# Fitting a nanobody to a TusA family sulfurtransferase

A protein surface that mixes greasy side chains with polar groups poses a chemical problem: a binder must cover the former while replacing the hydrogen bonds that the latter make with water. Here that surface belongs to a TusA family sulfurtransferase from Aeromonadales. All structures and binding outcomes below are computed, not measured.

Target: METLDARGWRCPMPLLKVKLWLKSAAAGQQLRLTIDDAGSRQDIPNYLANTAQPFQVVEDHDTHLILVLAKSPKE

Starting nanobody: EVQLVESGGGVVQPGRSLRLSCAASGFTFRYYQMHWVRQAPGKGLEWIGNIFYRGRANYNPSLKSLVTISRDDSTNTLYLQMNSLRAEDTAIYYCARLTLFGSGSGLNFDYWGKGTLVTVSS

Numbering is sequential along each chain, not an antibody scheme. Residues belong to the binder unless marked as the target's.

## Around target Phe55 and Gln56

Q: Phe52 rests against target Ala49, Ala52 and Phe55, and Leu107 against target Pro54. What does F52Y+L107F do?

A: The pair is computed to be favorable and becomes the current lead. Tyr52 hydrogen-bonds to the backbone of target Gln53, while Phe107 spans target Pro54 and Pro73. The added hydroxyl, the broader ring or both may help.

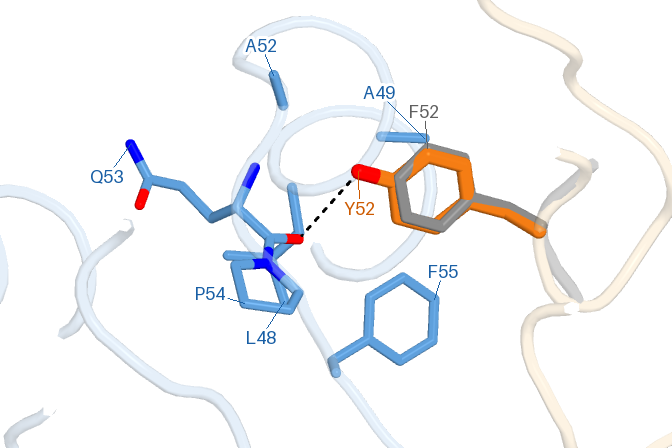
F52Y near target Ala49, Gln53 and Phe55, with the old side chain gray, the new orange and target residues blue. These views use one predicted model apiece and draw its polar contacts as dashes; a bond that most other predictions lack is treated as absent in the text.

Q: Tyr32 packs against target Gln56 and hydrogen-bonds to it. How does Y32R fare?

A: It is computed to be favorable and is kept. Arg32 only grazes target Gln56, and Thr99 loses its bond to that residue, so the contacts do not explain the gain.

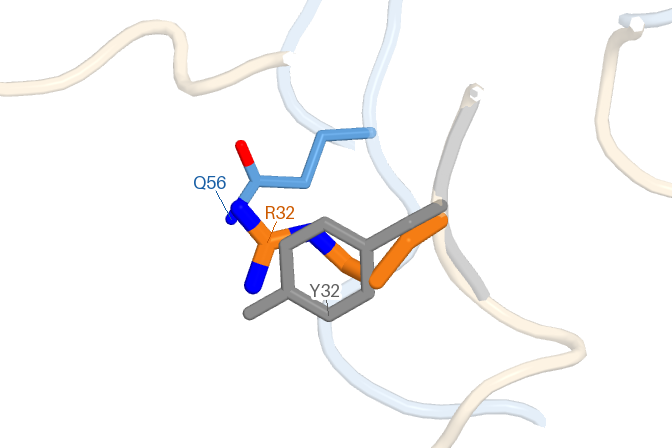
Y32R beside target Gln56.

## The target's helix and nearby strands

Q: Arg56 lies against target Ala49 and Asn50, hydrogen-bonding to the latter. What about R56Q?

A: Computed to be unfavorable, it is dropped. The shorter glutamine reaches only target Ala49, and Arg54 loses its bond to the backbone of target Arg41. Giving up these bonds with little in exchange probably hurts.

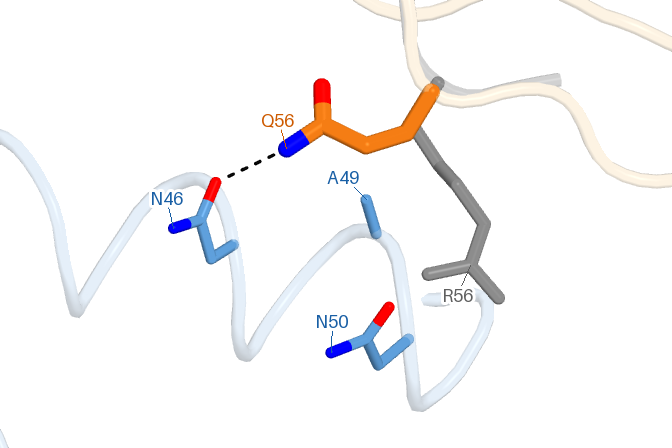
R56Q beside target Asn46, Ala49 and Asn50.

Q: Arg56 holds those same helix contacts, while Ser105 brushes target Ala27 and Gly28. What follows from R56L+S105T?

A: The effect is computed to be neutral, so the current lead stays. Leu56 covers target Asn46 and Ala49, and Thr105 makes only glancing contact. Nonpolar packing may offset the lost hydrogen bond.

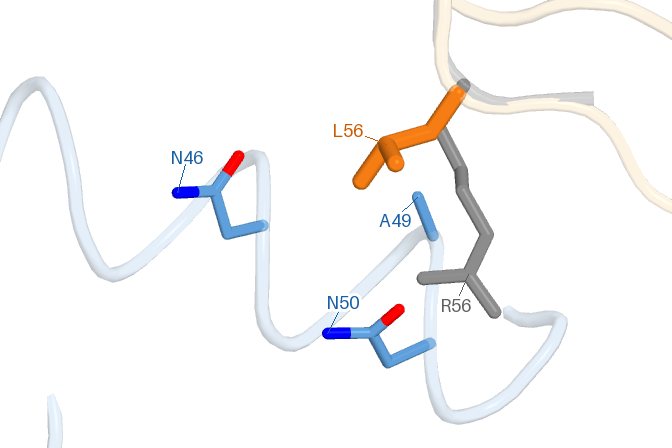
R56L beside target Asn46, Ala49 and Asn50.

Q: Tyr31 runs along target Val57 through Asp60, bonding to the backbone at both ends, and Arg56 meets the helix. How does Y31L+R56L compare?

A: This pair is computed to be unfavorable and is set aside. Leu31 touches only target Val57, while Leu56 packs as before. Since the previous trial tolerates R56L, losing the tyrosine is the likelier cause.

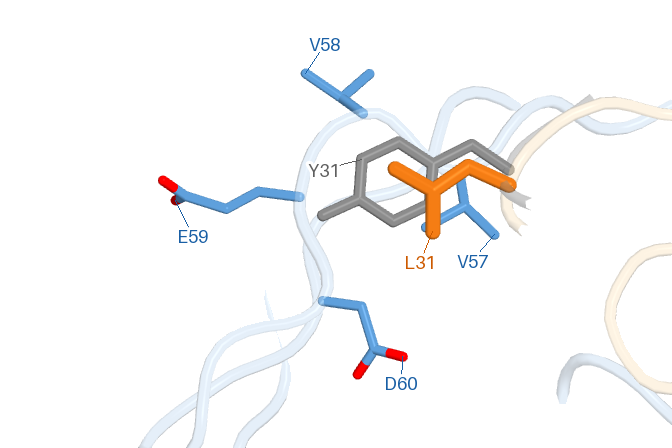
Y31L along target Val57, Val58, Glu59 and Asp60.

Q: Ser105 skims target Ala27 and Gly28. What does S105T do alone?

A: It is computed to be neutral and is not kept. Thr105 finds no lasting partner, suggesting that this side chain matters little in the present pose.

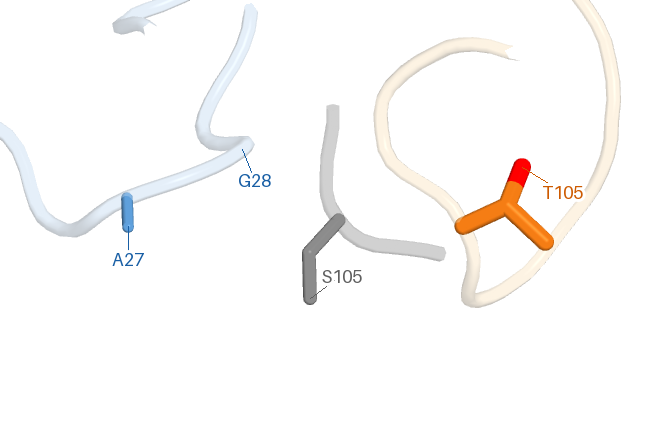
S105T near target Ala27 and Gly28.

## The surface around target Pro54

Q: Leu98 and Phe107 both lean on target Pro54. What happens with L98Y+F107Y?

A: The result is computed to be unfavorable, leaving the current lead in place. Tyr98 barely reaches the target, Tyr107 has no steady contact, and Tyr31, Tyr52 and Asn58 each lose a bond to the target's backbone. Extra bulk and polarity may unseat the binder.

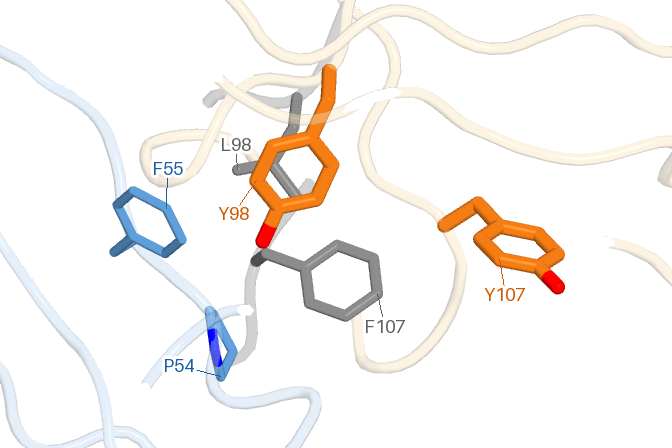
L98Y+F107Y near target Pro54 and Phe55.

Q: Asn58 bonds to the backbone of target Ala49. Leu100 nestles among target Pro54, Phe55, Val68, Leu69 and Ala70, its backbone bonding to target Gln30 and Gln56. What about N58Y+L100M?

A: Computed to be strongly unfavorable, the pair is discarded. Tyr58 adds a bond to the backbone of target Asn50, but Met100 contacts only target Gln56. Uncovering the hydrophobic patch is a plausible cause, though neither substitution is isolated.

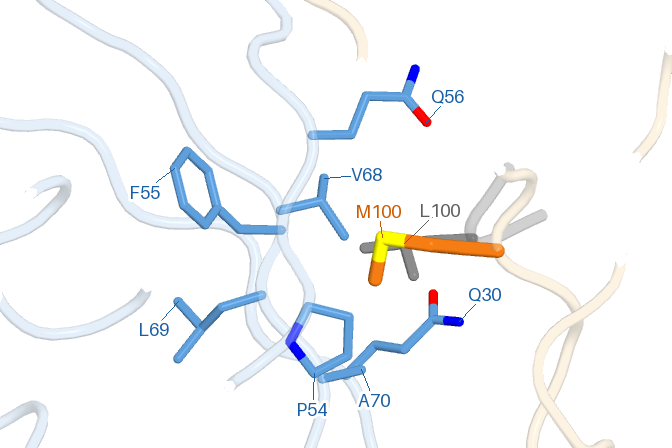
L100M near target Pro54, Gln56, Val68 and Ala70.

Q: Tyr52 touches target Ala49 and Phe55 and bonds to target Gln53, while Leu98 meets target Pro54. How does Y52I+L98F fare?

A: It is computed to be strongly unfavorable and is rejected. Both new residues make only faint contact, and three bonds to the target's backbone disappear elsewhere. Isoleucine lacks tyrosine's reach and hydroxyl, and a rigid ring may fit poorly at position 98.

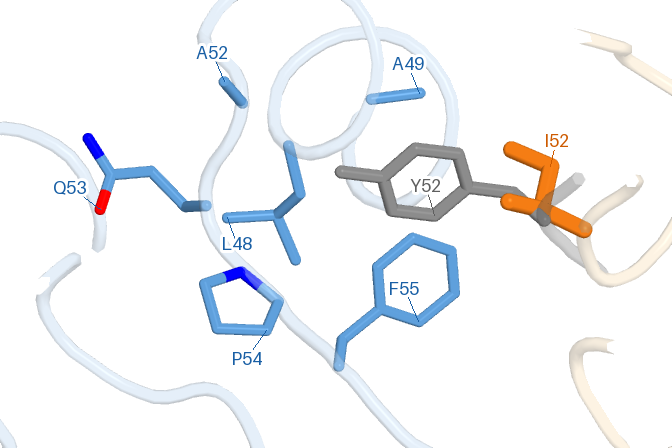
Y52I near target Ala49, Gln53 and Phe55.

Q: Arg54 hydrogen-bonds to target Gln42 and the backbone of target Arg41, and Leu100 occupies the hydrophobic patch. What does R54G+L100F do?

A: The combination is computed to be favorable and becomes the current lead. Gly54 has no steady contact, but Phe100 covers the patch plus target Gln30 and Gln56. Phe101 gives up its packing, while its backbone and that of Gly104 bond to target Gln30. A better-seated CDR3, the third binding loop, may explain the gain, but either substitution could contribute.

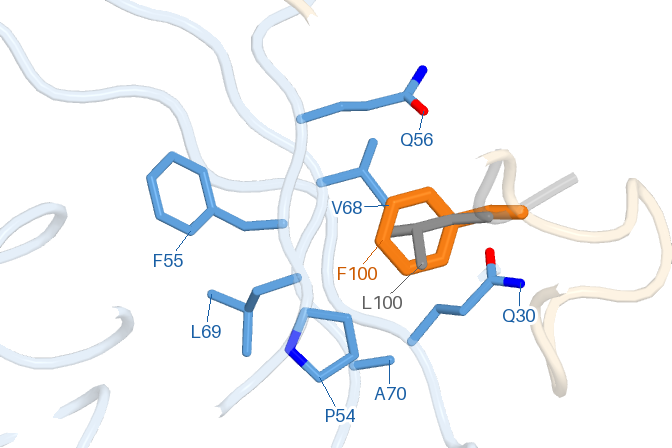
L100F among target Gln30, Pro54, Phe55 and Val68.

## From target Asp60 across to Gly28

Q: Tyr53 packs against target Phe55, Val57 and Asp60, hydrogen-bonding to the aspartate. Ser105 now bonds to the backbone of target Gly28. What comes of Y53L+S105N?

A: The variant is computed to be strongly unfavorable and is dropped. It cannot be placed reliably on the target. Leucine's inability to bond to that aspartate may matter, as may asparagine's extra bulk.

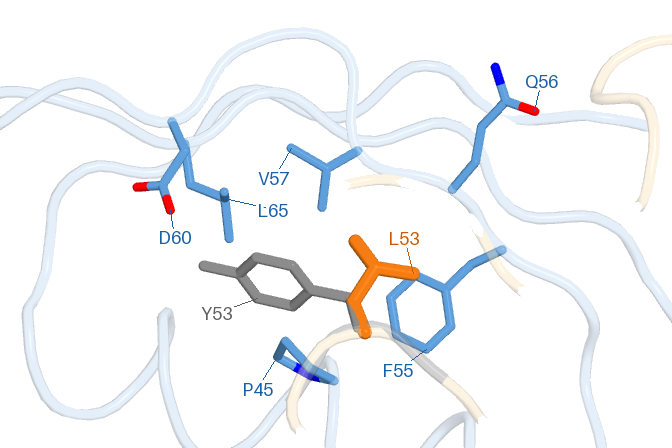
Y53L, laid onto the earlier design's pose, near target Phe55, Val57 and Asp60.

Q: With Ser105 bonded to target Gly28, what does S105G do?

A: Glycine is computed to be unfavorable, so serine stays. Gly105 has no stable contact, and Gly104 and Gly106 lose their backbone pairing with target Gln30 and Gly28, respectively. Serine's hydroxyl probably now steadies the loop.

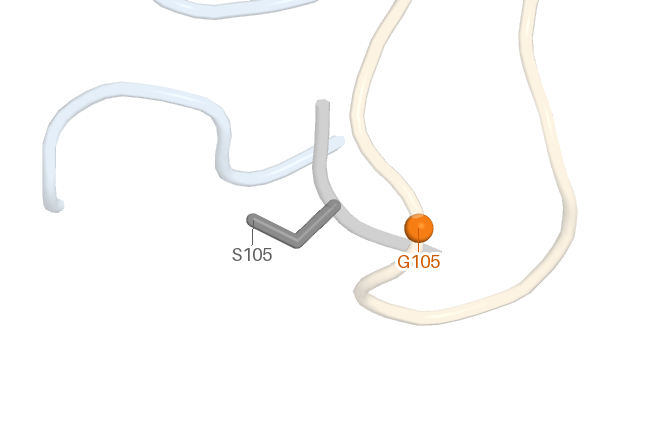
S105G, with the old binder laid onto the new pose.

Q: Arg56 contacts target Ala49 and Asn50, and Phe100 covers the hydrophobic patch. How does R56I+F100L compare?

A: Together they are computed to be neutral, and the current lead stands. Ile56 packs against target Asn46 and Ala49. Leu100 regains its backbone bonds, while Phe101 and Gly104 lose theirs to target Gln30. These exchanges may roughly cancel.

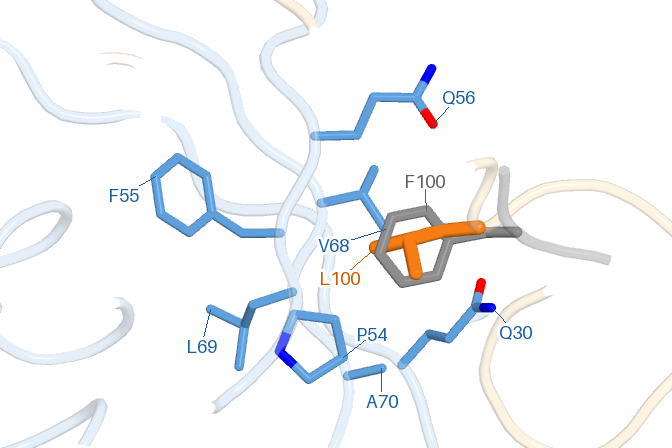
F100L among target Gln30, Pro54, Gln56 and Val68.

Q: Phe100 sits on the patch, and Phe107 on target Pro54, Ala70 and Pro73. What about F100L+F107L?

A: Computed to be strongly unfavorable, this pair is not kept. No dependable binding arrangement emerges. The previous trial tolerates F100L, which implicates losing Phe107 or both rings together. The starting design has both leucines, so the cost apparently depends on the other substitutions carried forward.

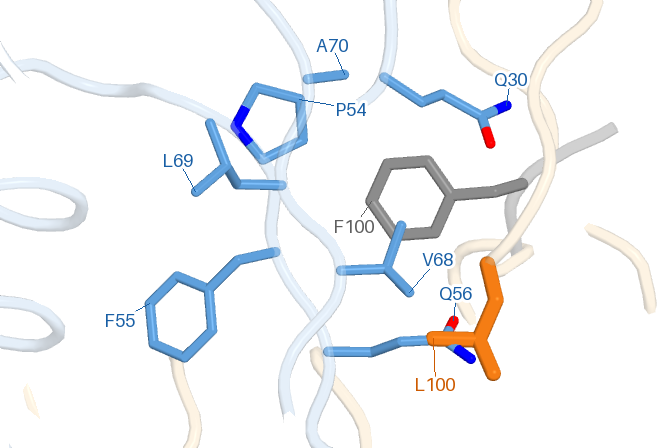
F100L, laid onto the earlier design's pose, near target Pro54, Val68 and Ala70.

Q: Tyr52 still bonds to target Gln53, and Leu98 rests on target Pro54. What does Y52I+L98M bring?

A: The outcome is computed to be strongly unfavorable, and the variant is discarded. Its placement is too uncertain to assign contacts. Both trials containing Y52I fare badly, hinting that the tyrosine matters, although both also replace Leu98.

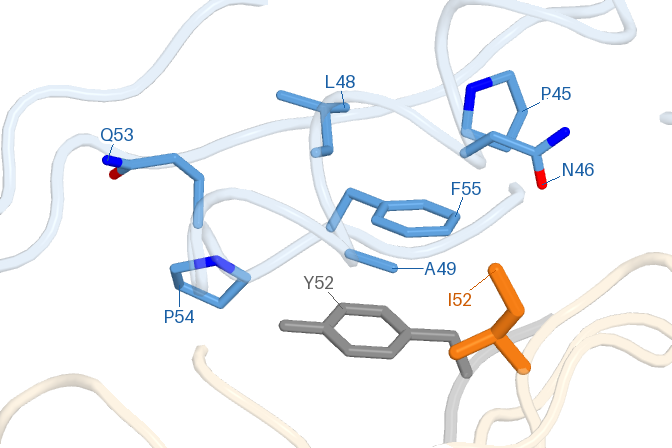
Y52I near target Ala49, Gln53 and Phe55.

Q: Arg56 bonds to target Asn50, and Gly104 pairs backbone to backbone with target Gln30. How does R56S+G104N fare?

A: It is computed to be strongly unfavorable and is set aside. Both new residues merely brush the target, and Gly106 loses its pairing with target Gly28. Serine may be too small to cover the helix, and asparagine may disturb a turn that glycine permits.

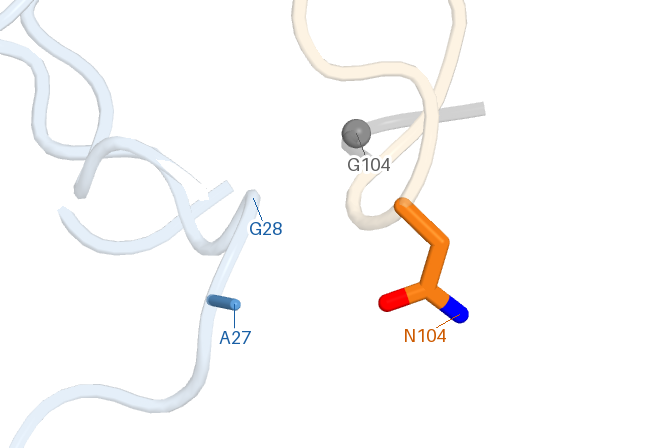
G104N near target Ala27 and Gly28, with the old binder laid onto the new pose.

## The whole interface

The best design carries Y32R+F52Y+R54G+L100F+L107F. It is computed to be far more favorable than the start, with a confidently modelled interface.

Final nanobody: EVQLVESGGGVVQPGRSLRLSCAASGFTFRYRQMHWVRQAPGKGLEWIGNIYYGGRANYNPSLKSLVTISRDDSTNTLYLQMNSLRAEDTAIYYCARLTFFGSGSGFNFDYWGKGTLVTVSS

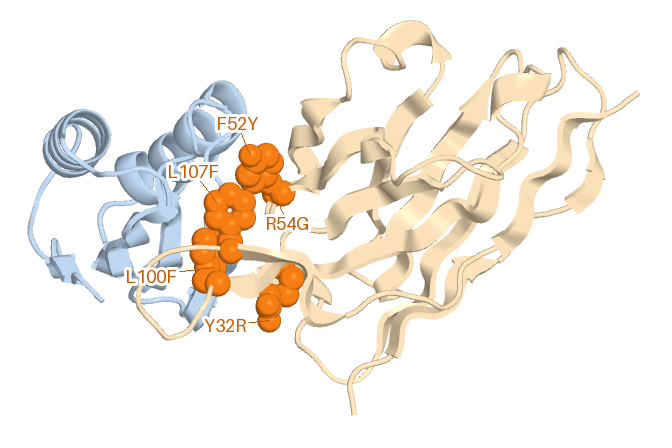
The final complex, with the target pale blue, the binder pale orange and side chains that differ from the start as orange spheres.

The predictions favor hydrophobic cover around target Pro54, supplied by Leu98, Phe100 and Phe107. Alongside it, they favor tyrosines at 31, 52 and 53, which combine packing with hydrogen bonds, while Arg30 keeps a salt bridge to target Asp60. Small residues at 104 to 106 appear to let CDR3 bond to target Gly28 and Gln30. Arginine is preferred to tyrosine at 32 for unclear reasons, and position 56 accepts arginine or, in the pairs tried, leucine or isoleucine.

With the caution that most substitutions come in pairs, the predictions argue against aromatic rings at 98, methionine at 100, glutamine or serine at 56, asparagine at 104, glycine at 105, and aliphatic replacements for the rings at 31, 52, 53 and 107.